The surface that the binder covered on its target, a bacterial DUF2203 family protein, ran from a pair of helices across to neighboring strands and loops. It mixed hydrophobic side chains with many charged ones. The binder was a helical miniprotein of 64 residues.

Target sequence: MRSWRAGRQCIRRRCHSTCLSEPVKLYSVEEAQAALPEIIPVLEGISAAYVELRALQASLSAEVRGASGDGHLLANPWQEGGKNRVEELNRELRRGAAELDRRGVELKDPEKGLSDFFHDRHGRIVFLCFQLGEARIQYWHELRAGFAGRQPLWVT

Starting binder: QKPSQAELFVIFLELRHILKEQGLPEKLARILEEVYRENPENFRDNEFLERDFRELLEEIRRAQ

The two are predicted to dock like this:
């Protein structure tokens, strides 16, 4: 089962019937591996921005609750340089998300930089699975199995 | 039209920002539940996105 998009072989997204509404780019192992030098910096940027933004959001909640009677808002990240930083981080996240979307790469966990590439494995559509810190593309899993279901690409 | 999984993570961060800055928990809950209902494949195929959805919904409900 195959479809085309931008000169690359695409699949019907997450559907085994005629109900697919959007083609996706299929990656060979070699294509996914070749993309990593460009994908890894994107994932690193997303992870860093996500972690910092969540920390800023947690800090705001603590300041509002814990200091409501003492001028707590002096360090409010939404009112001063913190608001500018939140806007910068959101821009970085949107830029990273757009780049992954352009490449047809699925972001599964922004914090850990977990991503999946659509792949045709012996006539079945699966994910090649990559997480920041791994040396190369080494794992796959069924579309619905998730990270916990990943298996090595080698089958003897 | 429909957001990617990456875009959904960003949307949830933006909804958290609105919750913390403006409140509006009933409205945000409706928006979040609609996003969930309209994008079933994304949540079915991403346990971390599903977890993030559940955490945000709980945060919104606690603000009510």
């Amino acid at each position: 089962m195959r479809s085309w998009r931008a000169g690359r072989q695409c699949i019907r997204r997450r559907c085994h019937s005629t109900c697919l509404s959007e083609p996706v780019k299929l990656y060979s192992v070699e294509e996914a591996q070749a993309a990593l030098p460009e994908i890894i910096p994107v994932l690193e940027g997303i992870s860093a921005a996500y972690v910092e933004l969540r920390a800023l959001q947690a800090s705001l909640s603590a300041e509002v609750r814990g200091a409501s009677g003492d001028g707590h808002l002096l360090a409010n990240p939404w009112q001063e340089g913190g608001k500018n930083r939140v806007e910068e981080l959101n821009r970085e996240l949107r830029r990273g998300a757009a780049e992954l979307d352009r490449r047809g790469v699925e972001l599964k966990d922004p914090e850990k930089g977990l991503s999946d590439f659509f792949h045709d494995r012996h006539g079945r559509i699966v994910f090649l699975c990559f997480q920041l810190g791994e040396a190369r593309i080494q794992y796959w899993h069924e579309l619905r199995a998730g990270f916990a279901g990943r298996q090595p690409l080698w089958v003897t | 039209q429909k957001p990617s999984q990456a875009e959904l993570f960003v949307i949830f961060l933006e909804l958290r920002h609105i919750l913390k800055e403006q409140g509006l928990p009933e409205k945000l809950a409706r928006i979040l539940e609609e996003v969930y209902r309209e994008n079933p494949e994304n949540f079915r195929d991403n346990e971390f996105l599903e977890r993030d959805f559940r955490e945000l919904l709980e945060e919104i409900r606690r603000a009510q």

Every structure and outcome here was computed, and none was measured in a laboratory. Each round was compared with the reference, the best design up to that point, which at first was the starting binder.

Round 1 tried F9->E/F48->K. For binding to the target, the pair was predicted to be very harmful. In the reference, binder F9 on helix 1 lay against target K108 and P110, and binder F48 on helix 4 against target K108, D109 and L114. The variant could not be placed reliably. Putting charges where both rings had been probably removed nonpolar contact, though either substitution could have been responsible.

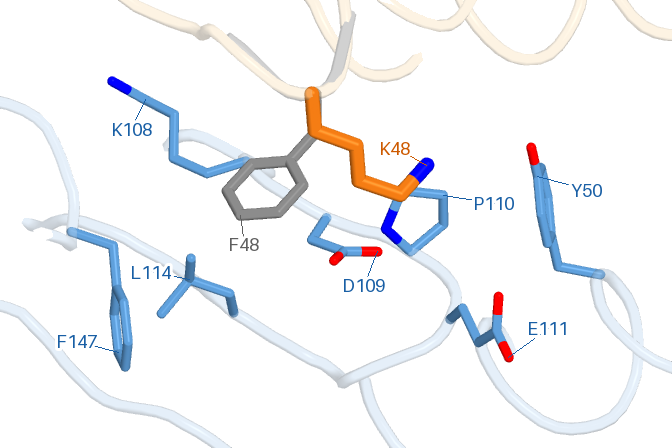
F48->K overlaid on the reference pose near target K108, D109 and L114, with the old side chain gray, the new one orange and target residues blue. Throughout, dashed lines are the polar contacts of just the one model drawn; the text goes by what most predictions agree on, which may be fewer bonds.

Round 2, D45->N/E59->T, was a predicted setback. Binder D45, on helix 3, had a salt bridge with target R14 and a backbone hydrogen bond to K108. Neutral asparagine kept only the hydrogen bond, and binder R16 also lost contact with target Q57. Position 59, on helix 4, had no stable contact with either side chain. The lost bridge may have mattered, but it was not tested alone.

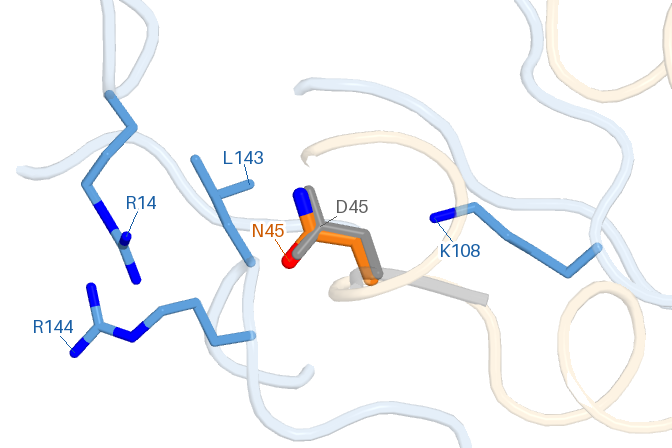
D45->N with target R14, K108 and R144.

In round 3, the variant F48->D showed a large predicted affinity loss. The ring's contacts with target K108, D109 and L114 gave way to an uncertain binding mode. Aspartate offered little nonpolar surface and would have put a negative charge beside D109, a likely source of repulsion.

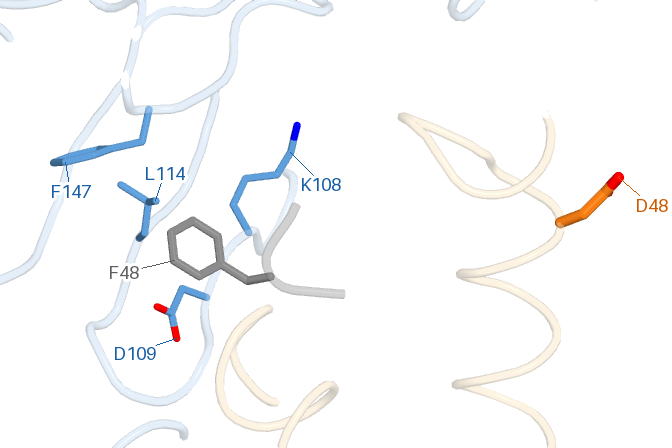
F48->D overlaid on the reference pose, with target K108, D109 and L114.

For binding to the target, V10->I in round 4 was predicted to be beneficial. Isoleucine rested on target L93 and R94, as valine had, and its extra carbon plausibly filled that space better. Elsewhere, binder E14 gained a hydrogen bond to target N90, and binder F48 reached target F147. This design became the reference.

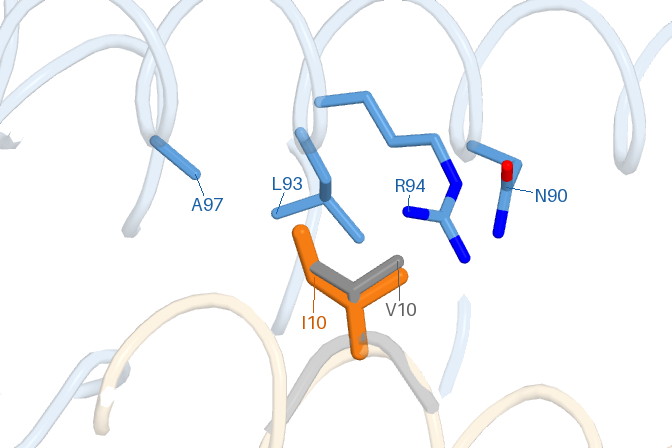
V10->I with target N90, L93, R94 and A97.

Round 5, E7->Q, amounted to a neutral change in the prediction. Binder E7, on helix 1, sat close to the like charge of target D101, whereas glutamine only grazed that residue. Binder E14 lost its hydrogen bond to target N90, which may have offset any relief from repulsion. E7 stayed.

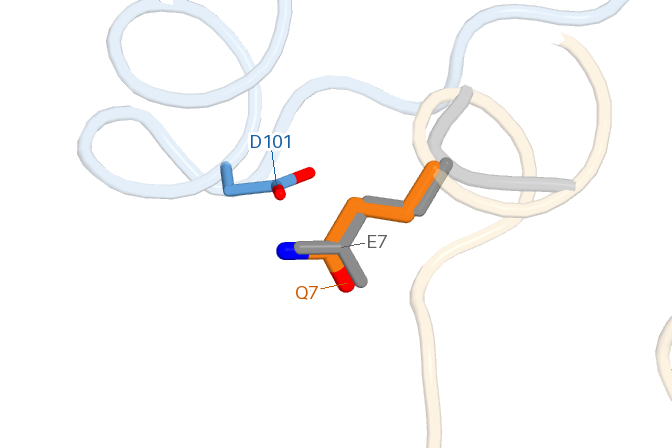
E7->Q beside target D101.

In round 6, E21->W gave predicted affinity parity. Glutamate, on helix 1, had only brushed target L60 and W78. Tryptophan settled against both and against N76 and P77, while binder E47 gained a hydrogen bond to the backbone of target F147. The added contact brought no clear benefit, and the substitution was not kept.

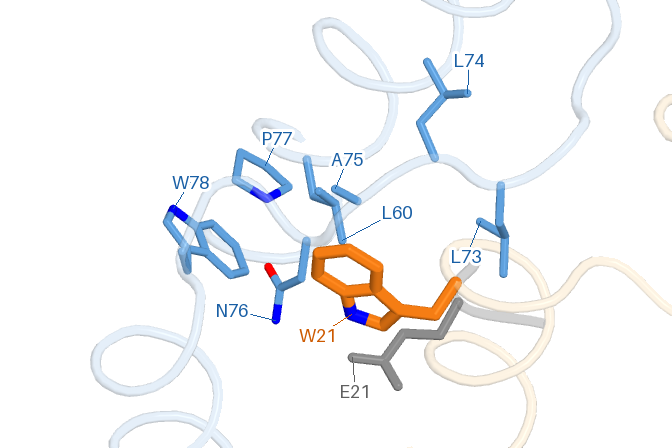
E21->W with target L60, N76, P77 and W78.

For binding to the target, E14->D in round 7 was computed to be inconsequential. The shorter acid on helix 1 gave up some packing against target N90 but kept the hydrogen bond to it and the salt bridge with R94. These polar links apparently mattered more than side-chain length. The reference was unchanged.

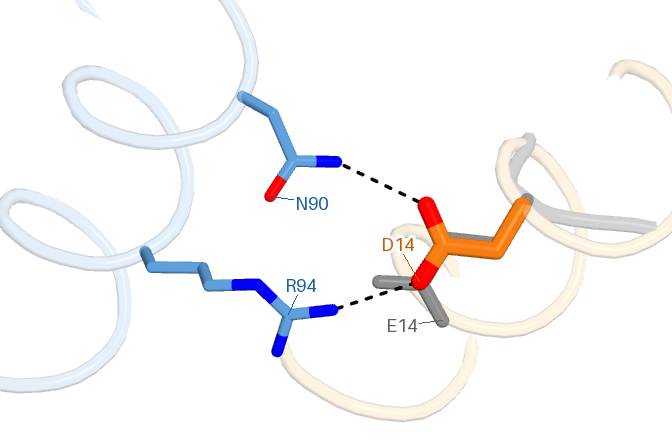
E14->D with target N90 and R94.

Round 8, E41->F/D45->V, was a major predicted setback. In the current reference, binder D45 paired with target R144, while E41, also on helix 3, had no lasting contact. No dependable pose emerged for the variant. Valine could not form the salt bridge, and two new hydrophobic side chains may have suited this polar area poorly, but their effects could not be separated.

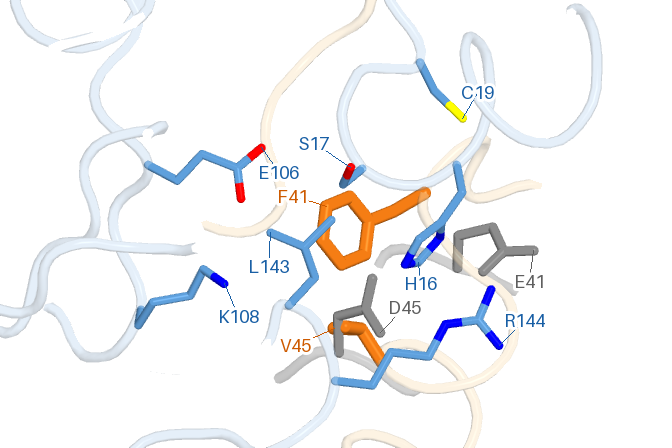
E41->F/D45->V overlaid on the reference pose, with target H16, E106, K108 and R144.

In round 9, the variant L13->N/F48->L showed a large predicted affinity loss. Binder L13, on helix 1, had nestled among target Y50, L53 and R54. Of these, asparagine touched only L53, although the backbone hydrogen bond to Q57 survived. Leucine at 48 met D109 but lost K108, L114 and F147. The binder shifted, breaking the contacts of its E14 with target N90 and its R16 with target R54. Thinner hydrophobic packing at either site, or both, was the likely cause.

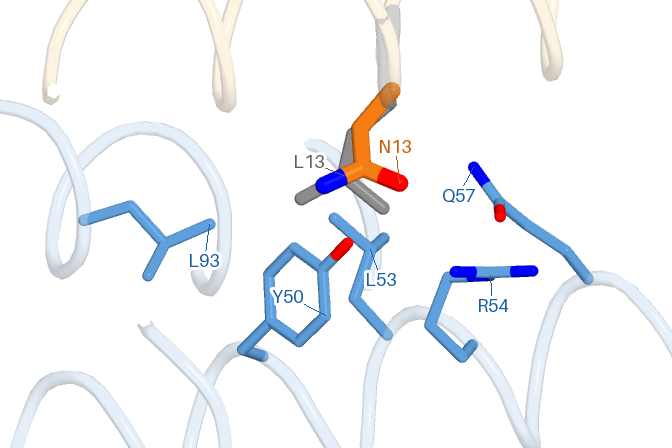
L13->N with target Y50, L53, R54 and Q57.

For binding to the target, Q5->R in round 10 was predicted to be very harmful. Glutamine, near the start of helix 1, had leaned on target K108. Arginine formed a salt bridge with E106 but also brought its positive charge close to K108. That repulsion, or its bulk, may have outweighed both the new bridge and the loss of an unfavorable approach between binder R44 and target R144.

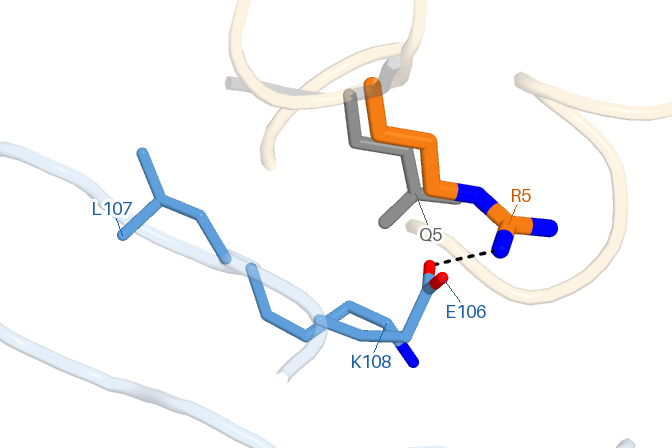
Q5->R with target E106, L107 and K108.

Round 11, E59->A, came out as a predicted setback. Neither side chain held a contact with the target, although binder H17 came away from target W78. The contacts offered no clear explanation. The result also suggested that losing E59 could have contributed in round 2.

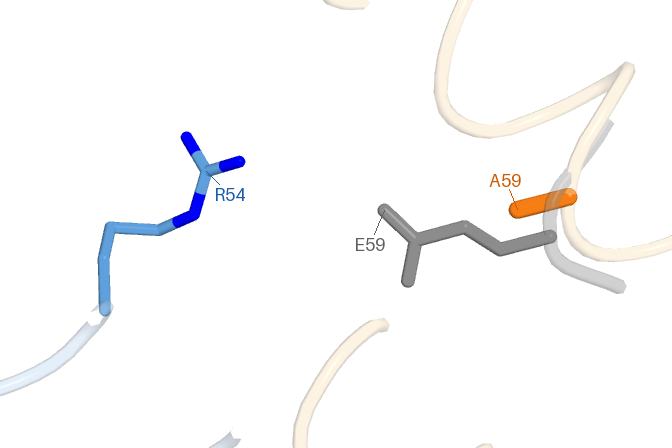
E59->A with target R54.

In round 12, Q5->S gave predicted affinity parity. Serine traded glutamine's packing against target K108 for a hydrogen bond to E106. Taken with round 10, this suggested that position 5 tolerated neutral polar side chains better than a long, positive one. Q5 was retained.

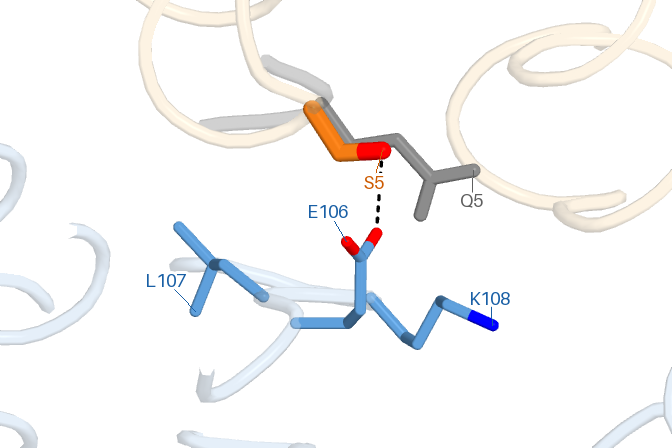
Q5->S with target E106, L107 and K108.

For binding to the target, E14->H/E41->D in round 13 was computed to be very harmful. Histidine kept the hydrogen bond to target N90 but lost the packing there and the salt bridge with R94. Aspartate at 41 made only glancing contact with target R13 and R14, where glutamate had held none. Since aspartate at 14 had been tolerated, the missing negative charge was a reasonable suspect, though the second substitution prevented a firm assignment.

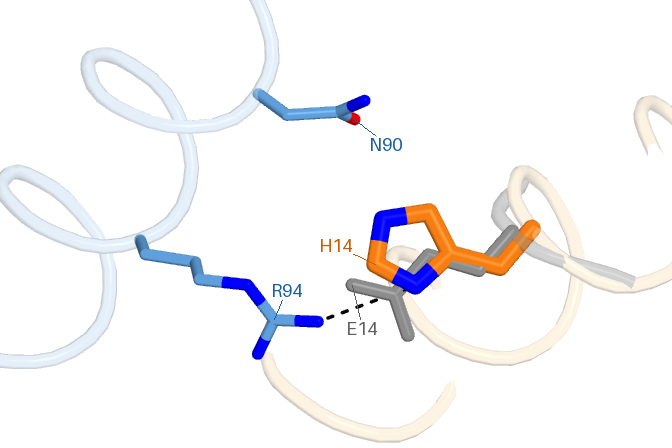
E14->H with target N90 and R94.

Round 14, F9->V/D52->N, was a predicted setback. Valine at 9 kept target P110 and gained Y50 but no longer reached K108. Asparagine at 52, on helix 4, skimmed Y50 and R54, where aspartate had skimmed Y50 alone. Binder F48 left target L114 for Y50 and P110, while binder E14 and H17 lost their links to target N90 and W78, respectively. The smaller side chain at 9 may have let the interface resettle less favorably, but it was not tested alone.

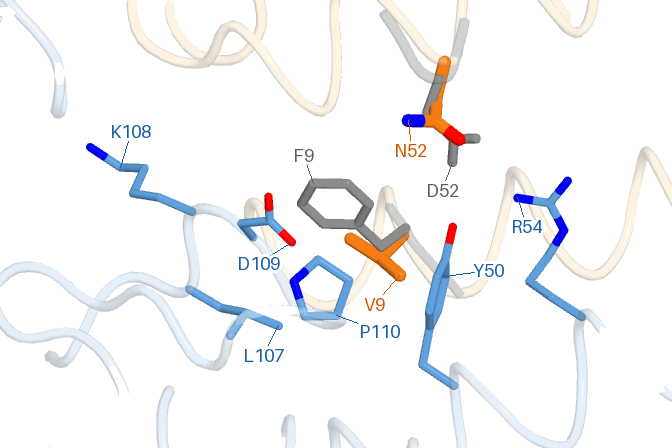
F9->V/D52->N with target Y50, R54, K108 and P110.

In round 15, the variant R51->K showed predicted affinity parity. Both side chains were positive, and neither engaged the target consistently from this position on helix 4. The pose moved without a clear benefit, so the reference stood.

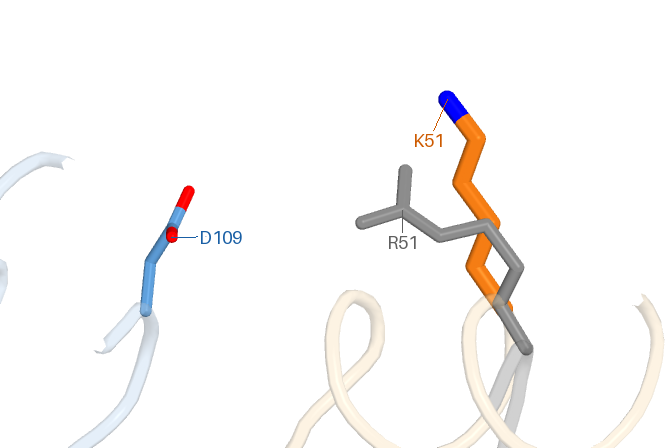
R51->K with target D109.

For binding to the target, D45->R/F48->T in round 16 was predicted to be beneficial. Position 45 exchanged its salt bridge with target R144 for one with E106. The arginine also lay against F127 and made a backbone hydrogen bond to K108, despite approaching that lysine's charge. Threonine at 48 gave up the ring's contacts with K108, L114 and F147, but stayed against D109 and hydrogen-bonded to it. Binder Q5 gained hydrogen bonds to target E106 and K108, and binder F9 reached L107, while binder N46 lost its hydrogen bond to the K108 backbone. This reorganized polar network plausibly made up for the missing ring, although neither substitution could be credited alone. The pair was kept.

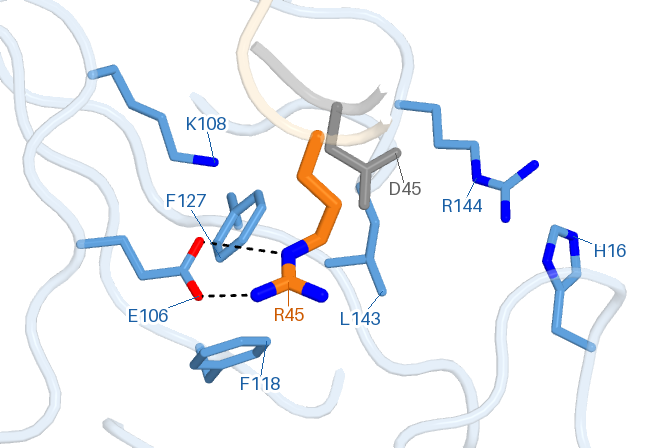
D45->R with target E106, K108, F127 and R144.

The best design overall therefore carried V10->I/D45->R/F48->T. It had a confidently modelled interface and was predicted to bind better than the starting binder.

Final binder: QKPSQAELFIIFLELRHILKEQGLPEKLARILEEVYRENPENFRRNETLERDFRELLEEIRRAQ

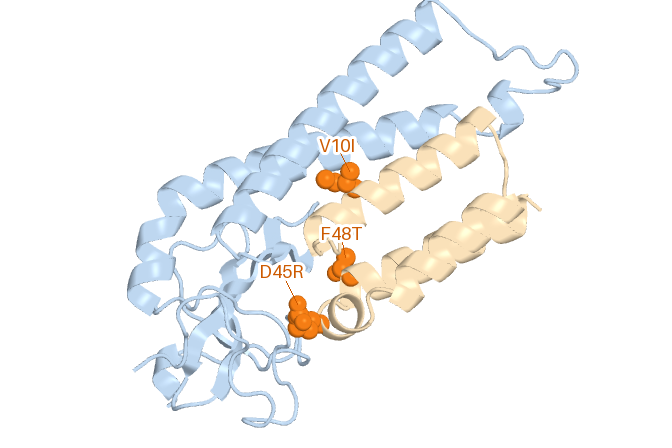
The final complex, with the target pale blue, the binder pale orange and the side chains that differ from the start as orange spheres.

For this target, the predictions favored a hydrophobic face on binder helix 1: F9 against target L107, K108 and P110, isoleucine at 10 against L93 and R94, and L13 among Y50, L53 and R54. Support for F9 and L13 came from their contacts and from paired substitutions only. Beside that face, the predictions favored an acid of either length at 14 for target N90 and R94, and a neutral polar residue at 5 for E106 and K108. Farther along the binder, they favored arginine at 45 together with threonine at 48, engaging target E106, F127 and D109.

The choices to avoid, as modelled, were arginine at 5, aspartate at 48 and alanine in place of E59. Designs that shrank or charged F9, made L13 polar, removed the acid at 14 or made 41 and 45 hydrophobic also fared worse, always as double substitutions. Neutralizing E7 or enlarging the contact at 21 brought no predicted gain.